# Nanobody design against the energy transducer TonB

The target is the energy transducer TonB from Parashewanella hymeniacidonis.

Target sequence: MPINAAGKFNQYWITEKDQQNTILTLKQRNLLQKHSVKVVATYLVDSNGNVYDVKITESNGEGLFAEKVKLSLQRRVYKPAKTNPNRQPVYNRSQAEFAINKK

Starting nanobody, numbered sequentially along the chain: QVQLQESGGGLVQAGGSLRLSCAASRSIFGLVSRNWYRQPPGMQRELVATINIDDTTEYADSVKGRFTISRDRARNTVYLQMNSLKPEDTGVYYCNALVRLGNTWLFDEYWGQGTQVTVSS

Structure prediction before any mutation:
């Protein structure tokens, strides 16, 4: 039943709510002082716009940001795009990037 | 923008105590945490203590049980109480504020100019 969004996620689902815990641990802070962190995840959006089956597939963050990305995605709520009146469930792949700006 | 100013540094004998203060010129929008770093002579700057926006705290292992970070929200000021000081605590102490940029995972930092702490044996 679910299909792969294949880069067309916005034709199916639009972010309605995106709550995020902004607090960083000491280890996360120390790593971002050295370099930015990218985390790639896959997940399912069901017919109600809720997120399931979150998996981290790539990261250069030494595992330090995996839980934060998982929790952020699990808390996210989607609504159907106008081009998705039937509320088609989809698999999506997304990337989160964490960085401290350097002057 | 926001300016941070440290005070309270100085010379102290091993086993002694110091209390550092860091005043912010105004309240900080987007605040994630207020922090203390230190830079020992000839070494890299290291994170010492953090007080998060929710008042939870974290400490480097080297200072746990000896240092306490606290906050006075009304004065936009954080403190570092340093007890049982050791010569290896010698360095320049910097206060820092970590701020989240908008609705992203990008962060900015504000830094103070630093205050010298010297612990003699």
């Amino acid at each position: 039943m679910p299909i792969n969004a294949a880069g067309k996620f916005n034709q199916y689902w639009i972010t309605e709510k995106d709550q995020q815990n902004t607090i960083l641990t000491l280890k996360q802070r120390n790593l971002l002082q050295k370099h930015s962190v990218k985390v790639v995840a896959t997940y399912l959006v069901d017919s109600n716009g809720n997120v399931y089956d979150v998996k981290i597939t790539e990261s250069n963050g030494e595992g330090l940001f995996a839980e934060k990305v998982k929790l952020s995605l699990q808390r996210r709520v989607y609504k159907p795009a106008k081009t998705n009146p039937n509320r088609q469930p989809v698999y999506n792949r997304s990337q989160a990037e964490f960085a401290i700006n350097k002057k | 923008q926001v300016q941070l100013q440290e005070s309270g540094g100085g010379l102290v004998q091993a086993g002694g105590s110091l209390r550092l203060s860091c005043a912010a010129s105004r309240s900080i929008f987007g605040l994630v945490s207020r922090n203390w770093y230190r830079q020992p002579p000839g070494m890299q700057r290291e994170l010492v203590a953090t007080i998060n926006i929710d008042d939870t705290t974290e400490y480097a292992d080297s200072v746990k049980g000896r240092f306490t970070i606290s906050r006075d929200r009304a004065r936009n000021t954080v403190y570092l109480q340093m007890n049982s000081l050791k010569p290896e605590d010698t360095g320049v102490y910097y206060c820092n504020a970590l701020v989240r940029l908008g609705n992203t995972w990008l962060f900015d930092e504000y830094w103070g100019q630093g205050t010298q702490v010297t612990v003699s044996s």

All structures and binding effects described here are computed predictions, and none has been measured.

1. L106Q+D108E, both in CDR3, comes out ahead of the starting design in the prediction. The binder's Leu106 only grazes target Ala99, whereas Gln106 hydrogen-bonds to the backbone of target Glu97. Binder position 108 gives something up: Asp108 packs against target Asn101 and hydrogen-bonds to it, while the longer Glu108 hardly meets it. The new backbone bond may outweigh that loss, though neither mutation is tested alone. This mutant becomes the current lead.

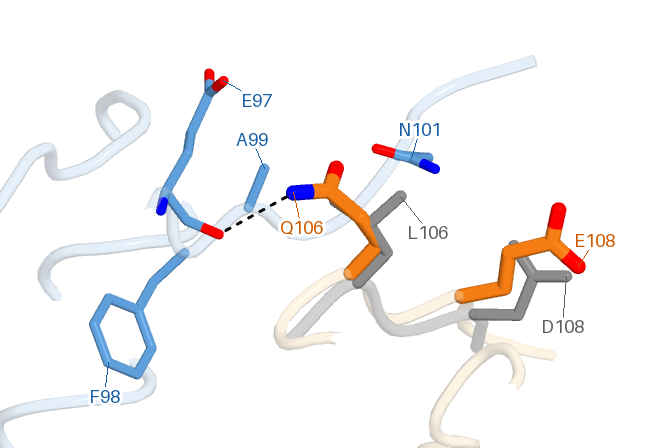
L106Q+D108E with target Glu97, Phe98, Ala99 and Asn101, showing old side chains in gray, new ones in orange and target residues in blue. These views use one predicted model apiece and draw its polar contacts as dashes; only those that persist from model to model count as bonds in the text.

2. E108M ranks about level with the current lead. Methionine, like the glutamate it replaces, makes only glancing contact with target Asn101. A side chain so little engaged can apparently be either charged or hydrophobic, and the binder keeps Glu108.

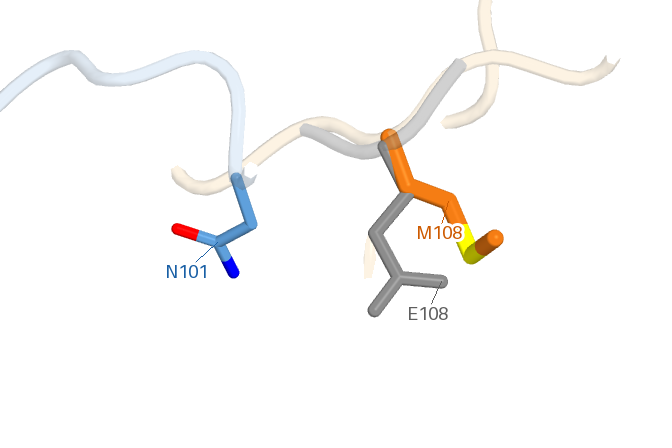
E108M beside target Asn101.

3. I53F+D54G is expected to hurt binding badly. In the binder's CDR2, Ile53 and Asp54 both rest against target Ile23, and neither replacement holds a stable contact with the target. The bulky ring may fit poorly, or the glycine may loosen the loop. Binder Phe107 gains contacts with target Leu32 and Ala99, but these do not compensate, and the pair is dropped.

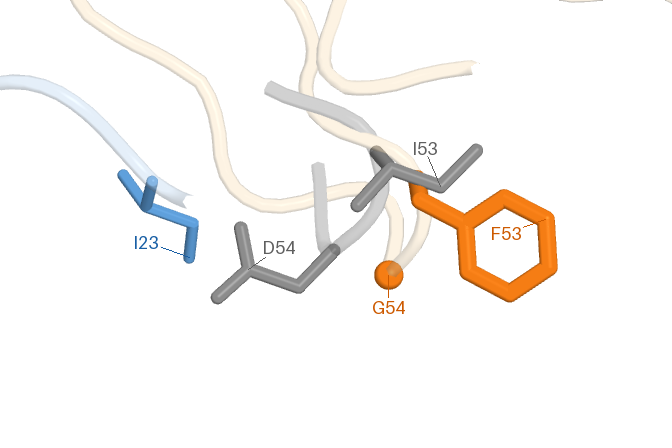
I53F+D54G with target Ile23.

4. Y59F+F107E ranks far worse, and the model cannot place the mutant on the target with confidence. In the current lead, binder Tyr59 only brushes target Leu26. Binder Phe107 is much more involved, packing against target Leu24 and Ile100 while its backbone pairs with target Ala99 and Asn101. Putting a carboxylate among those hydrophobic side chains is the likelier cause, although the mutations are not separated. Neither is kept.

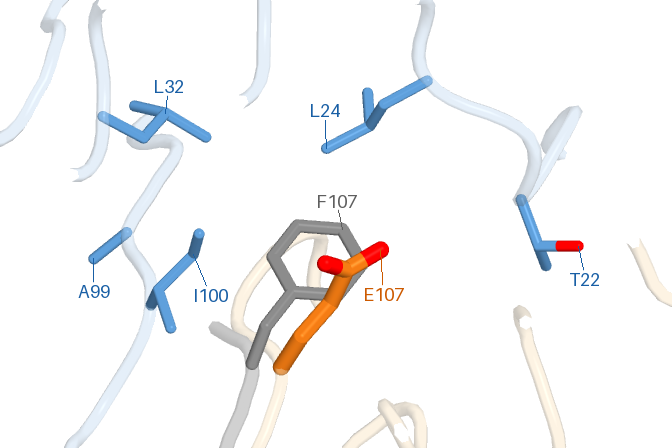
F107E among target Thr22, Leu24, Leu32, Ala99 and Ile100.

5. With N35K+E58R, the modelled interface deteriorates sharply. Binder Asn35 hydrogen-bonds to target Arg29, whereas Lys35 brings a positive charge up against that arginine. Binder Glu58 lies against target Leu26 and bonds to its backbone, and Arg58 finds no lasting partner. Elsewhere, gains such as a bond from binder Asn96 to target Arg29 come with lost packing at binder Trp105 and Glu109. Charge repulsion and the missing backbone bond probably both contribute, and the current lead stands.

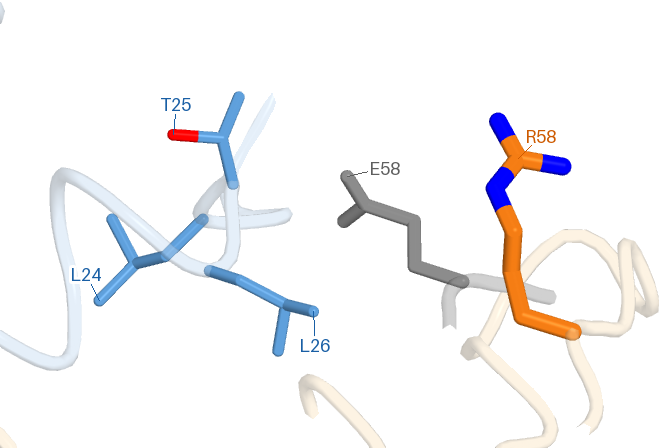
E58R near target Leu24, Thr25 and Leu26.

6. The predicted effect of W105F+F107R is strongly negative, with no reliable bound arrangement emerging. Binder Trp105 spans target Gln20, Asn21, Lys68 and Phe98, a surface that the smaller phenylalanine may cover less well. At binder position 107, arginine would put a charge where the ring meets target Leu24 and Ile100. Together with mutant 4, this suggests that neither charge suits that site, though each comes with a second mutation. The mutant is set aside.

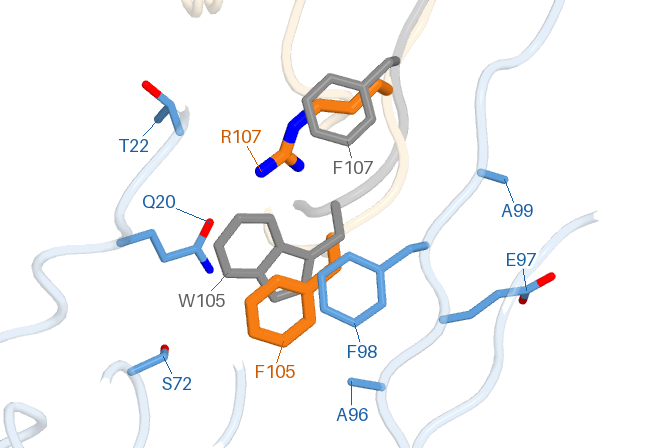
W105F+F107R with target Gln20, Thr22, Ser72 and Ala96 through Ala99.

7. L98H comes out far behind in the prediction. The binder's His98 touches the same target residues as Leu98, namely Arg29 and Ile100, so the contacts do not explain the drop. One possibility is that the polar imidazole is costly to bury where leucine offers a purely hydrophobic surface. The mutation is not kept.

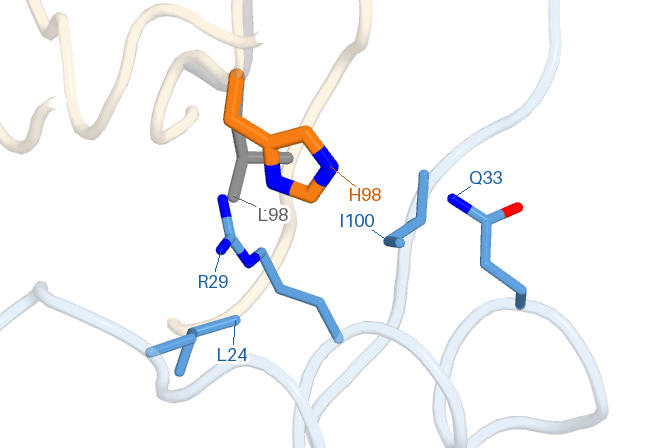
L98H with target Leu24, Arg29, Gln33 and Ile100.

8. L98F+R100A is expected to help binding. Binder Phe98 retains the contacts with target Arg29 and Ile100 and also reaches target Leu24, as suits a larger hydrophobic side chain. Binder Ala100 gives up the arginine's hydrogen bond to target Gln20 but still sits against target Thr22. Nearby, binder Asn103 gains bonds to the backbone of target Asp18 and Gln20. Binder Val32 also picks up target Ile23, while binder Trp105 stops packing against target Asn21. Fuller packing by the ring and more room for CDR3 to settle are both plausible reasons, and the credit cannot be divided. Both mutations enter the current lead.

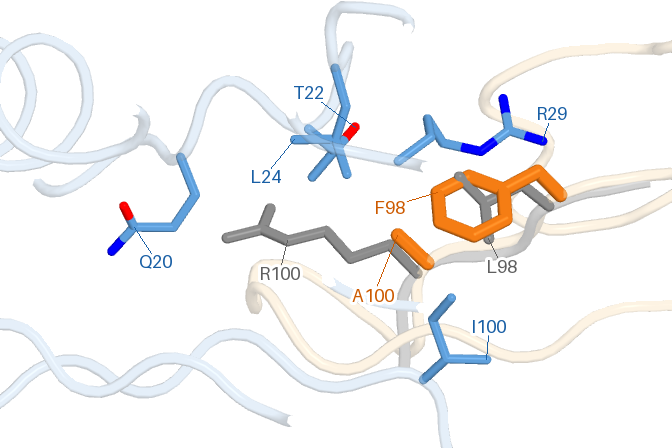
L98F+R100A with target Gln20, Thr22, Leu24, Arg29 and Ile100.

9. S33H+F107Y ranks worse than the current lead. Binder Ser33 hydrogen-bonds to target Arg29, whereas His33 lies against target Ile23 and Leu24 and bonds to the backbone of the latter. Binder Tyr107 keeps the phenylalanine's contacts and adds a bond to the backbone of target Thr22. Meanwhile, binder Asn52 and Asp54 lose their packing with target Ile23, and binder Glu58 loses its bond to target Leu26. The new contacts seem to come at the expense of CDR2, and the pair is not carried forward.

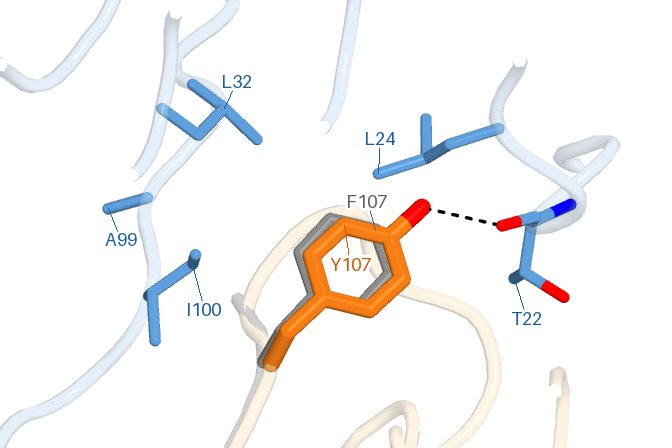
F107Y with target Thr22, Leu24, Leu32, Ala99 and Ile100.

10. N52H+W105R has a large negative predicted effect. Binder His52 meets target Ile23 just as the asparagine does. In the current lead, binder Trp105 contacts target Gln20, Thr22, Lys68, Val69, Ser72, Ala96 and Phe98, and bonds to the backbone of target Asn21. Arg105 retains only the packing with Ala96 and Phe98 and the backbone pairing with target Ala99, and its charge lands near target Arg76. Binder Asn103 also loses its hold. Replacing the broad indole with a repelled side chain probably does most of the damage, though it is not isolated. Both mutations are discarded.

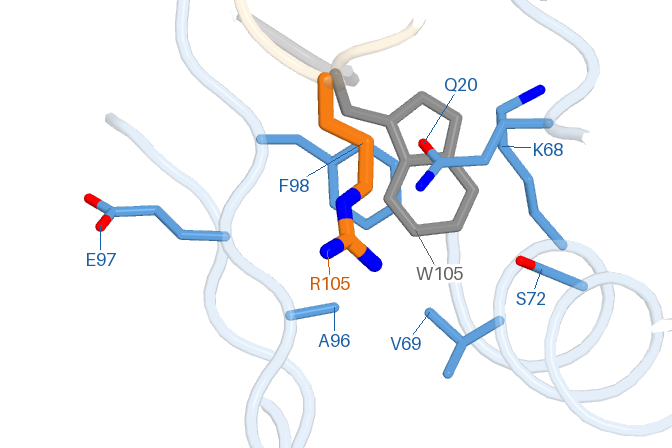
W105R among target Gln20, Lys68, Val69, Ser72, Ala96, Glu97 and Phe98.

11. T104A comes out behind in the prediction. Binder Thr104 only skims target Gln20 and Thr22, and Ala104 actually packs against Gln20. However, the neighboring binder Asn103 loses its own packing with that residue, along with its bonds to the backbone of target Asp18 and Gln20. The branched threonine may help shape the loop despite touching little itself, and it stays.

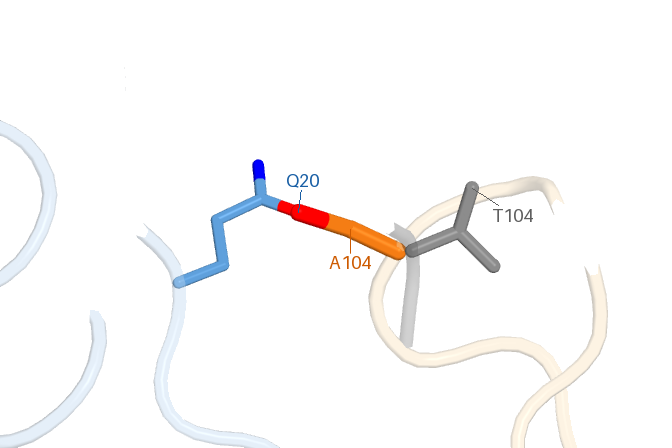
T104A beside target Gln20.

12. F107Y alone leaves the prediction essentially unchanged. The binder's ring still packs against target Thr22, Leu24, Leu32 and Ile100, and the backbone pairing survives. New hydrogen bonds from binder Tyr107 to the backbone of target Thr22 and from binder Thr50 to target Arg29 bring no net gain, perhaps because they replace bonds to water. This points to S33H, alone or in combination with the tyrosine, as the liability in mutant 9. The current lead keeps Phe107.

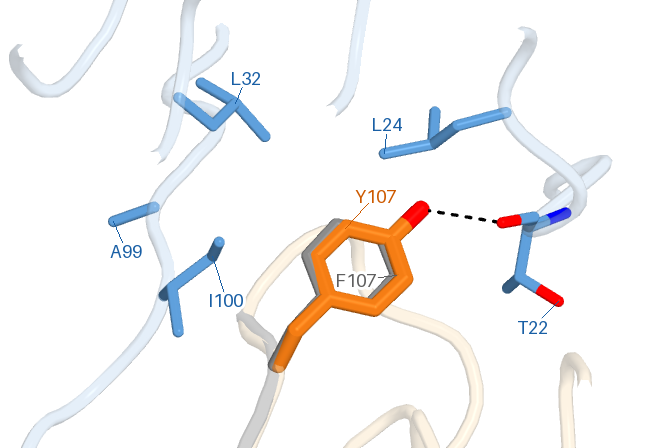
F107Y among target Thr22, Leu24, Leu32, Ala99 and Ile100.

13. W105Q+E108Q is expected to hurt binding severely. Of the tryptophan's broad footprint, binder Gln105 retains only the contact with target Phe98 and the backbone pairing with target Ala99. Binder Asn103 loses its bonds to the target backbone, and binder Phe107 loses touch with target Thr22. Binder position 108 remains peripheral, and it tolerates methionine in mutant 2, so loss of the indole is the probable cause even with no repelling charge. The current lead is unchanged.

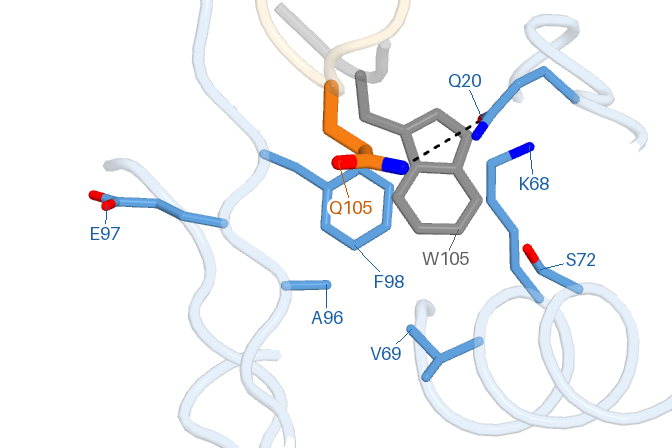
W105Q with target Gln20, Lys68, Val69, Ser72, Ala96, Glu97 and Phe98.

14. The predicted effect of A100S is neutral. Either small side chain rests against target Thr22. Binder Asn103 loses its bonds to the backbone of target Asp18 and Gln20 at no evident cost, which suggests that those bonds alone do not account for the setbacks in mutants 10, 11 and 13. The binder retains Ala100.

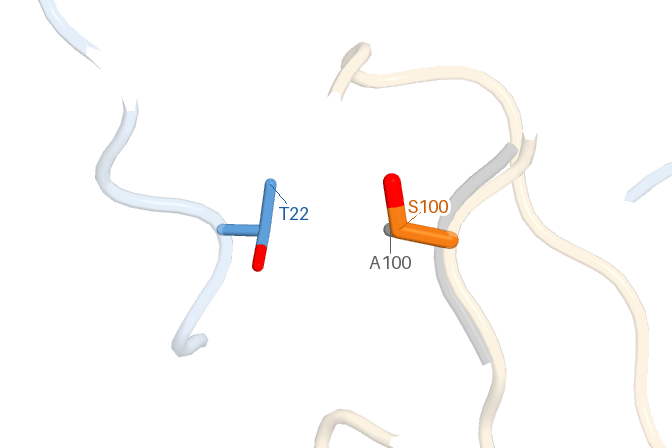
A100S beside target Thr22.

15. F107I ranks far worse. Binder Ile107 maintains the backbone pairing with target Ala99 and Asn101 and still meets target Leu24 and Ile100, but no longer reaches target Thr22 or Leu32. Farther away, binder Val32 loses target Ile23, and target Leu26 loses both its packing with binder Leu47 and its bond to binder Glu58. Hydrophobicity alone appears insufficient: the site seems to need the reach and flat shape shared by phenylalanine and tyrosine. The mutation is rejected.

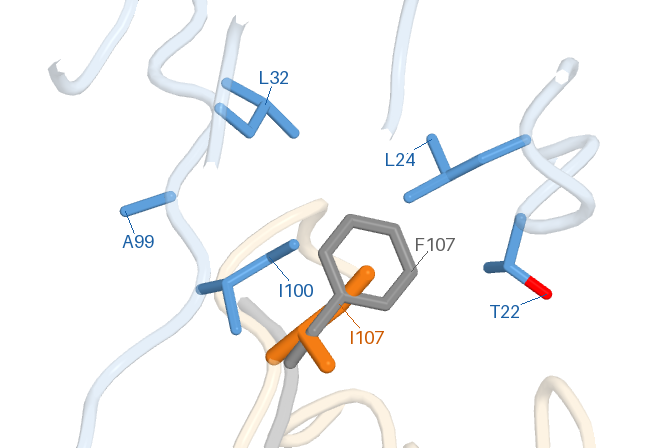
F107I with target Thr22, Leu24, Leu32, Ala99 and Ile100.

16. With T104W+E109R, the modelled interface deteriorates greatly. Binder Trp104 packs against target Gln20 and Thr22, which the threonine scarcely reaches, but binder Asn103 loses its packing and bonds, as it does with T104A. Binder Arg109 stays against target Ile100 but lacks the glutamate's hydrogen bond to target Gln33, and it reverses the charge in the neighborhood of target Arg29. Either mutation could be costly, and a new bond from binder Thr50 to that arginine does not rescue the pair. Neither is adopted.

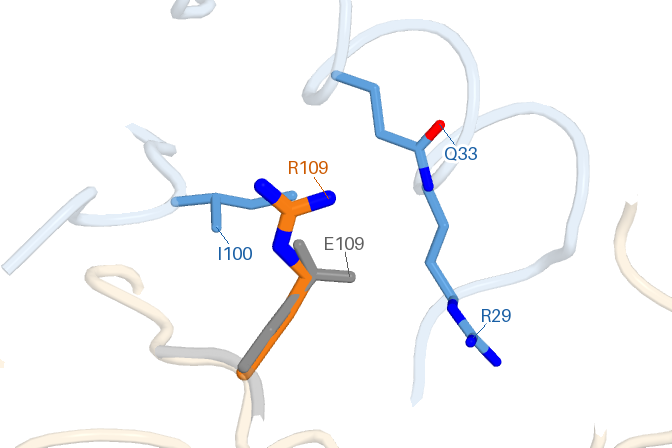
E109R with target Arg29, Gln33 and Ile100.

17. V32P+D54T falls far behind in the prediction. Binder Val32 lies against target Thr22 and Ile23, and binder Asp54 also meets Ile23, but neither Pro32 nor Thr54 keeps a consistent contact. Proline may distort CDR1 by restricting its backbone, although its share of the loss is unknown. As in mutant 3, uncovering target Ile23 accompanies a large drop, and the current lead stands.

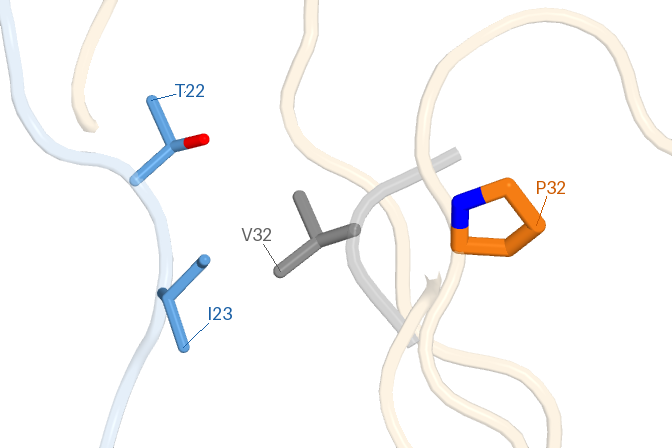
V32P+D54T with target Thr22 and Ile23.

18. With T50M, the modelled interface improves. Binder Thr50 barely reaches target Leu26 and Arg29, whereas Met50 packs against both. The longer, flexible side chain probably fills spare space along this target helix, where the leucine and the arginine's aliphatic stem offer a nonpolar surface. Binder Asn96 also gains a hydrogen bond to target Arg29. The benefit belongs to this single mutation, which joins the current lead.

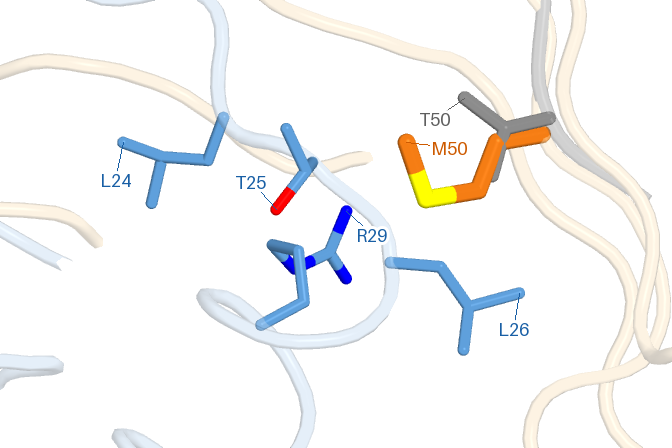
T50M with target Leu24, Thr25, Leu26 and Arg29.

19. D54L makes no appreciable difference to the prediction. Binder Leu54 packs against target Ile23 as the aspartate does, while binder Val32 loses its contact with that residue. The negative charge therefore seems dispensable, and any benefit of a more hydrophobic partner may be offset by the lost contact. The binder keeps Asp54.

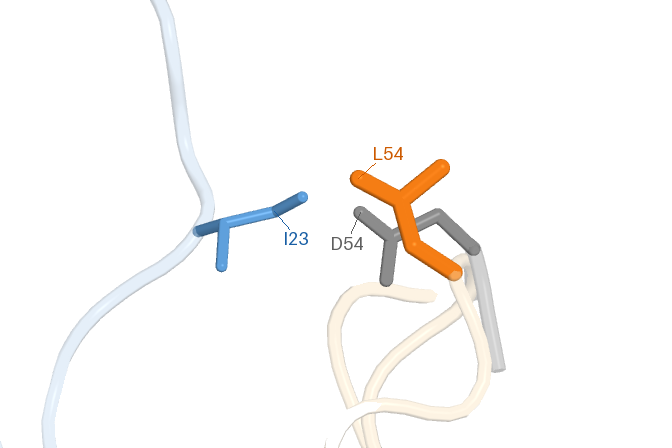
D54L beside target Ile23.

The best design overall is T50M+L98F+R100A+L106Q+D108E, which combines mutants 1, 8 and 18. It ranks far better than the starting nanobody, and its interface is predicted with confidence.

Final sequence: QVQLQESGGGLVQAGGSLRLSCAASRSIFGLVSRNWYRQPPGMQRELVAMINIDDTTEYADSVKGRFTISRDRARNTVYLQMNSLKPEDTGVYYCNAFVALGNTWQFEEYWGQGTQVTVSS

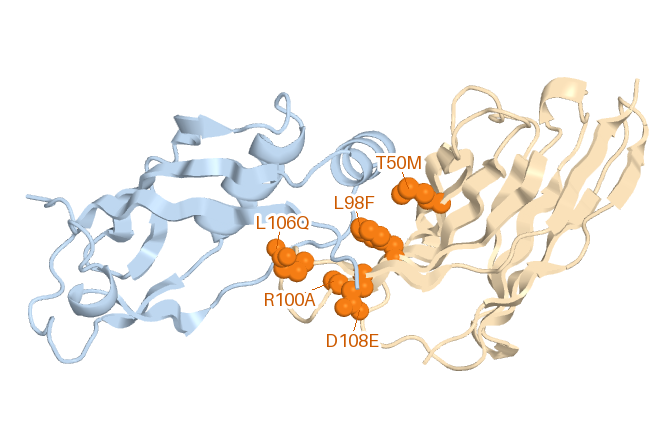
The whole final complex, with the target in pale blue, the binder in pale orange and the side chains that differ from the start as orange spheres.

The predictions favor a binder whose CDR3 pairs its backbone with target Ala99 and Asn101 and sets large aromatic side chains beside that pairing. Binder position 105 does best with tryptophan, which reaches the target's Gln20 loop, Val69 helix and Phe98 strand at once. Binder position 107 calls for phenylalanine or tyrosine against target Leu24, Leu32 and Ile100. Binder position 98 prefers a hydrophobic side chain, with phenylalanine favored in combination with a small residue at 100. Binder Thr104 is worth retaining, as is Gln106, which arrives together with a change at the tolerant position 108.

Around target Arg29, the predictions favor hydrogen-bond partners and negative charge, backed by nonpolar packing. The binder's Ser33, Asn35, Tyr37 and Asn96 bond to that arginine, its Glu109 forms a salt bridge with it, and its Met50 covers both it and target Leu26. Binder Glu58 holds the backbone of that leucine, while binder Val32 and positions 52 to 54 cover target Ile23. The changes to avoid, several seen only in double mutants, are positive charge on the binder near target Arg29 or Arg76, smaller or charged replacements for binder Trp105 and Phe107, histidine at binder position 33 or 98, and mutations that pull several binder residues away from target Ile23.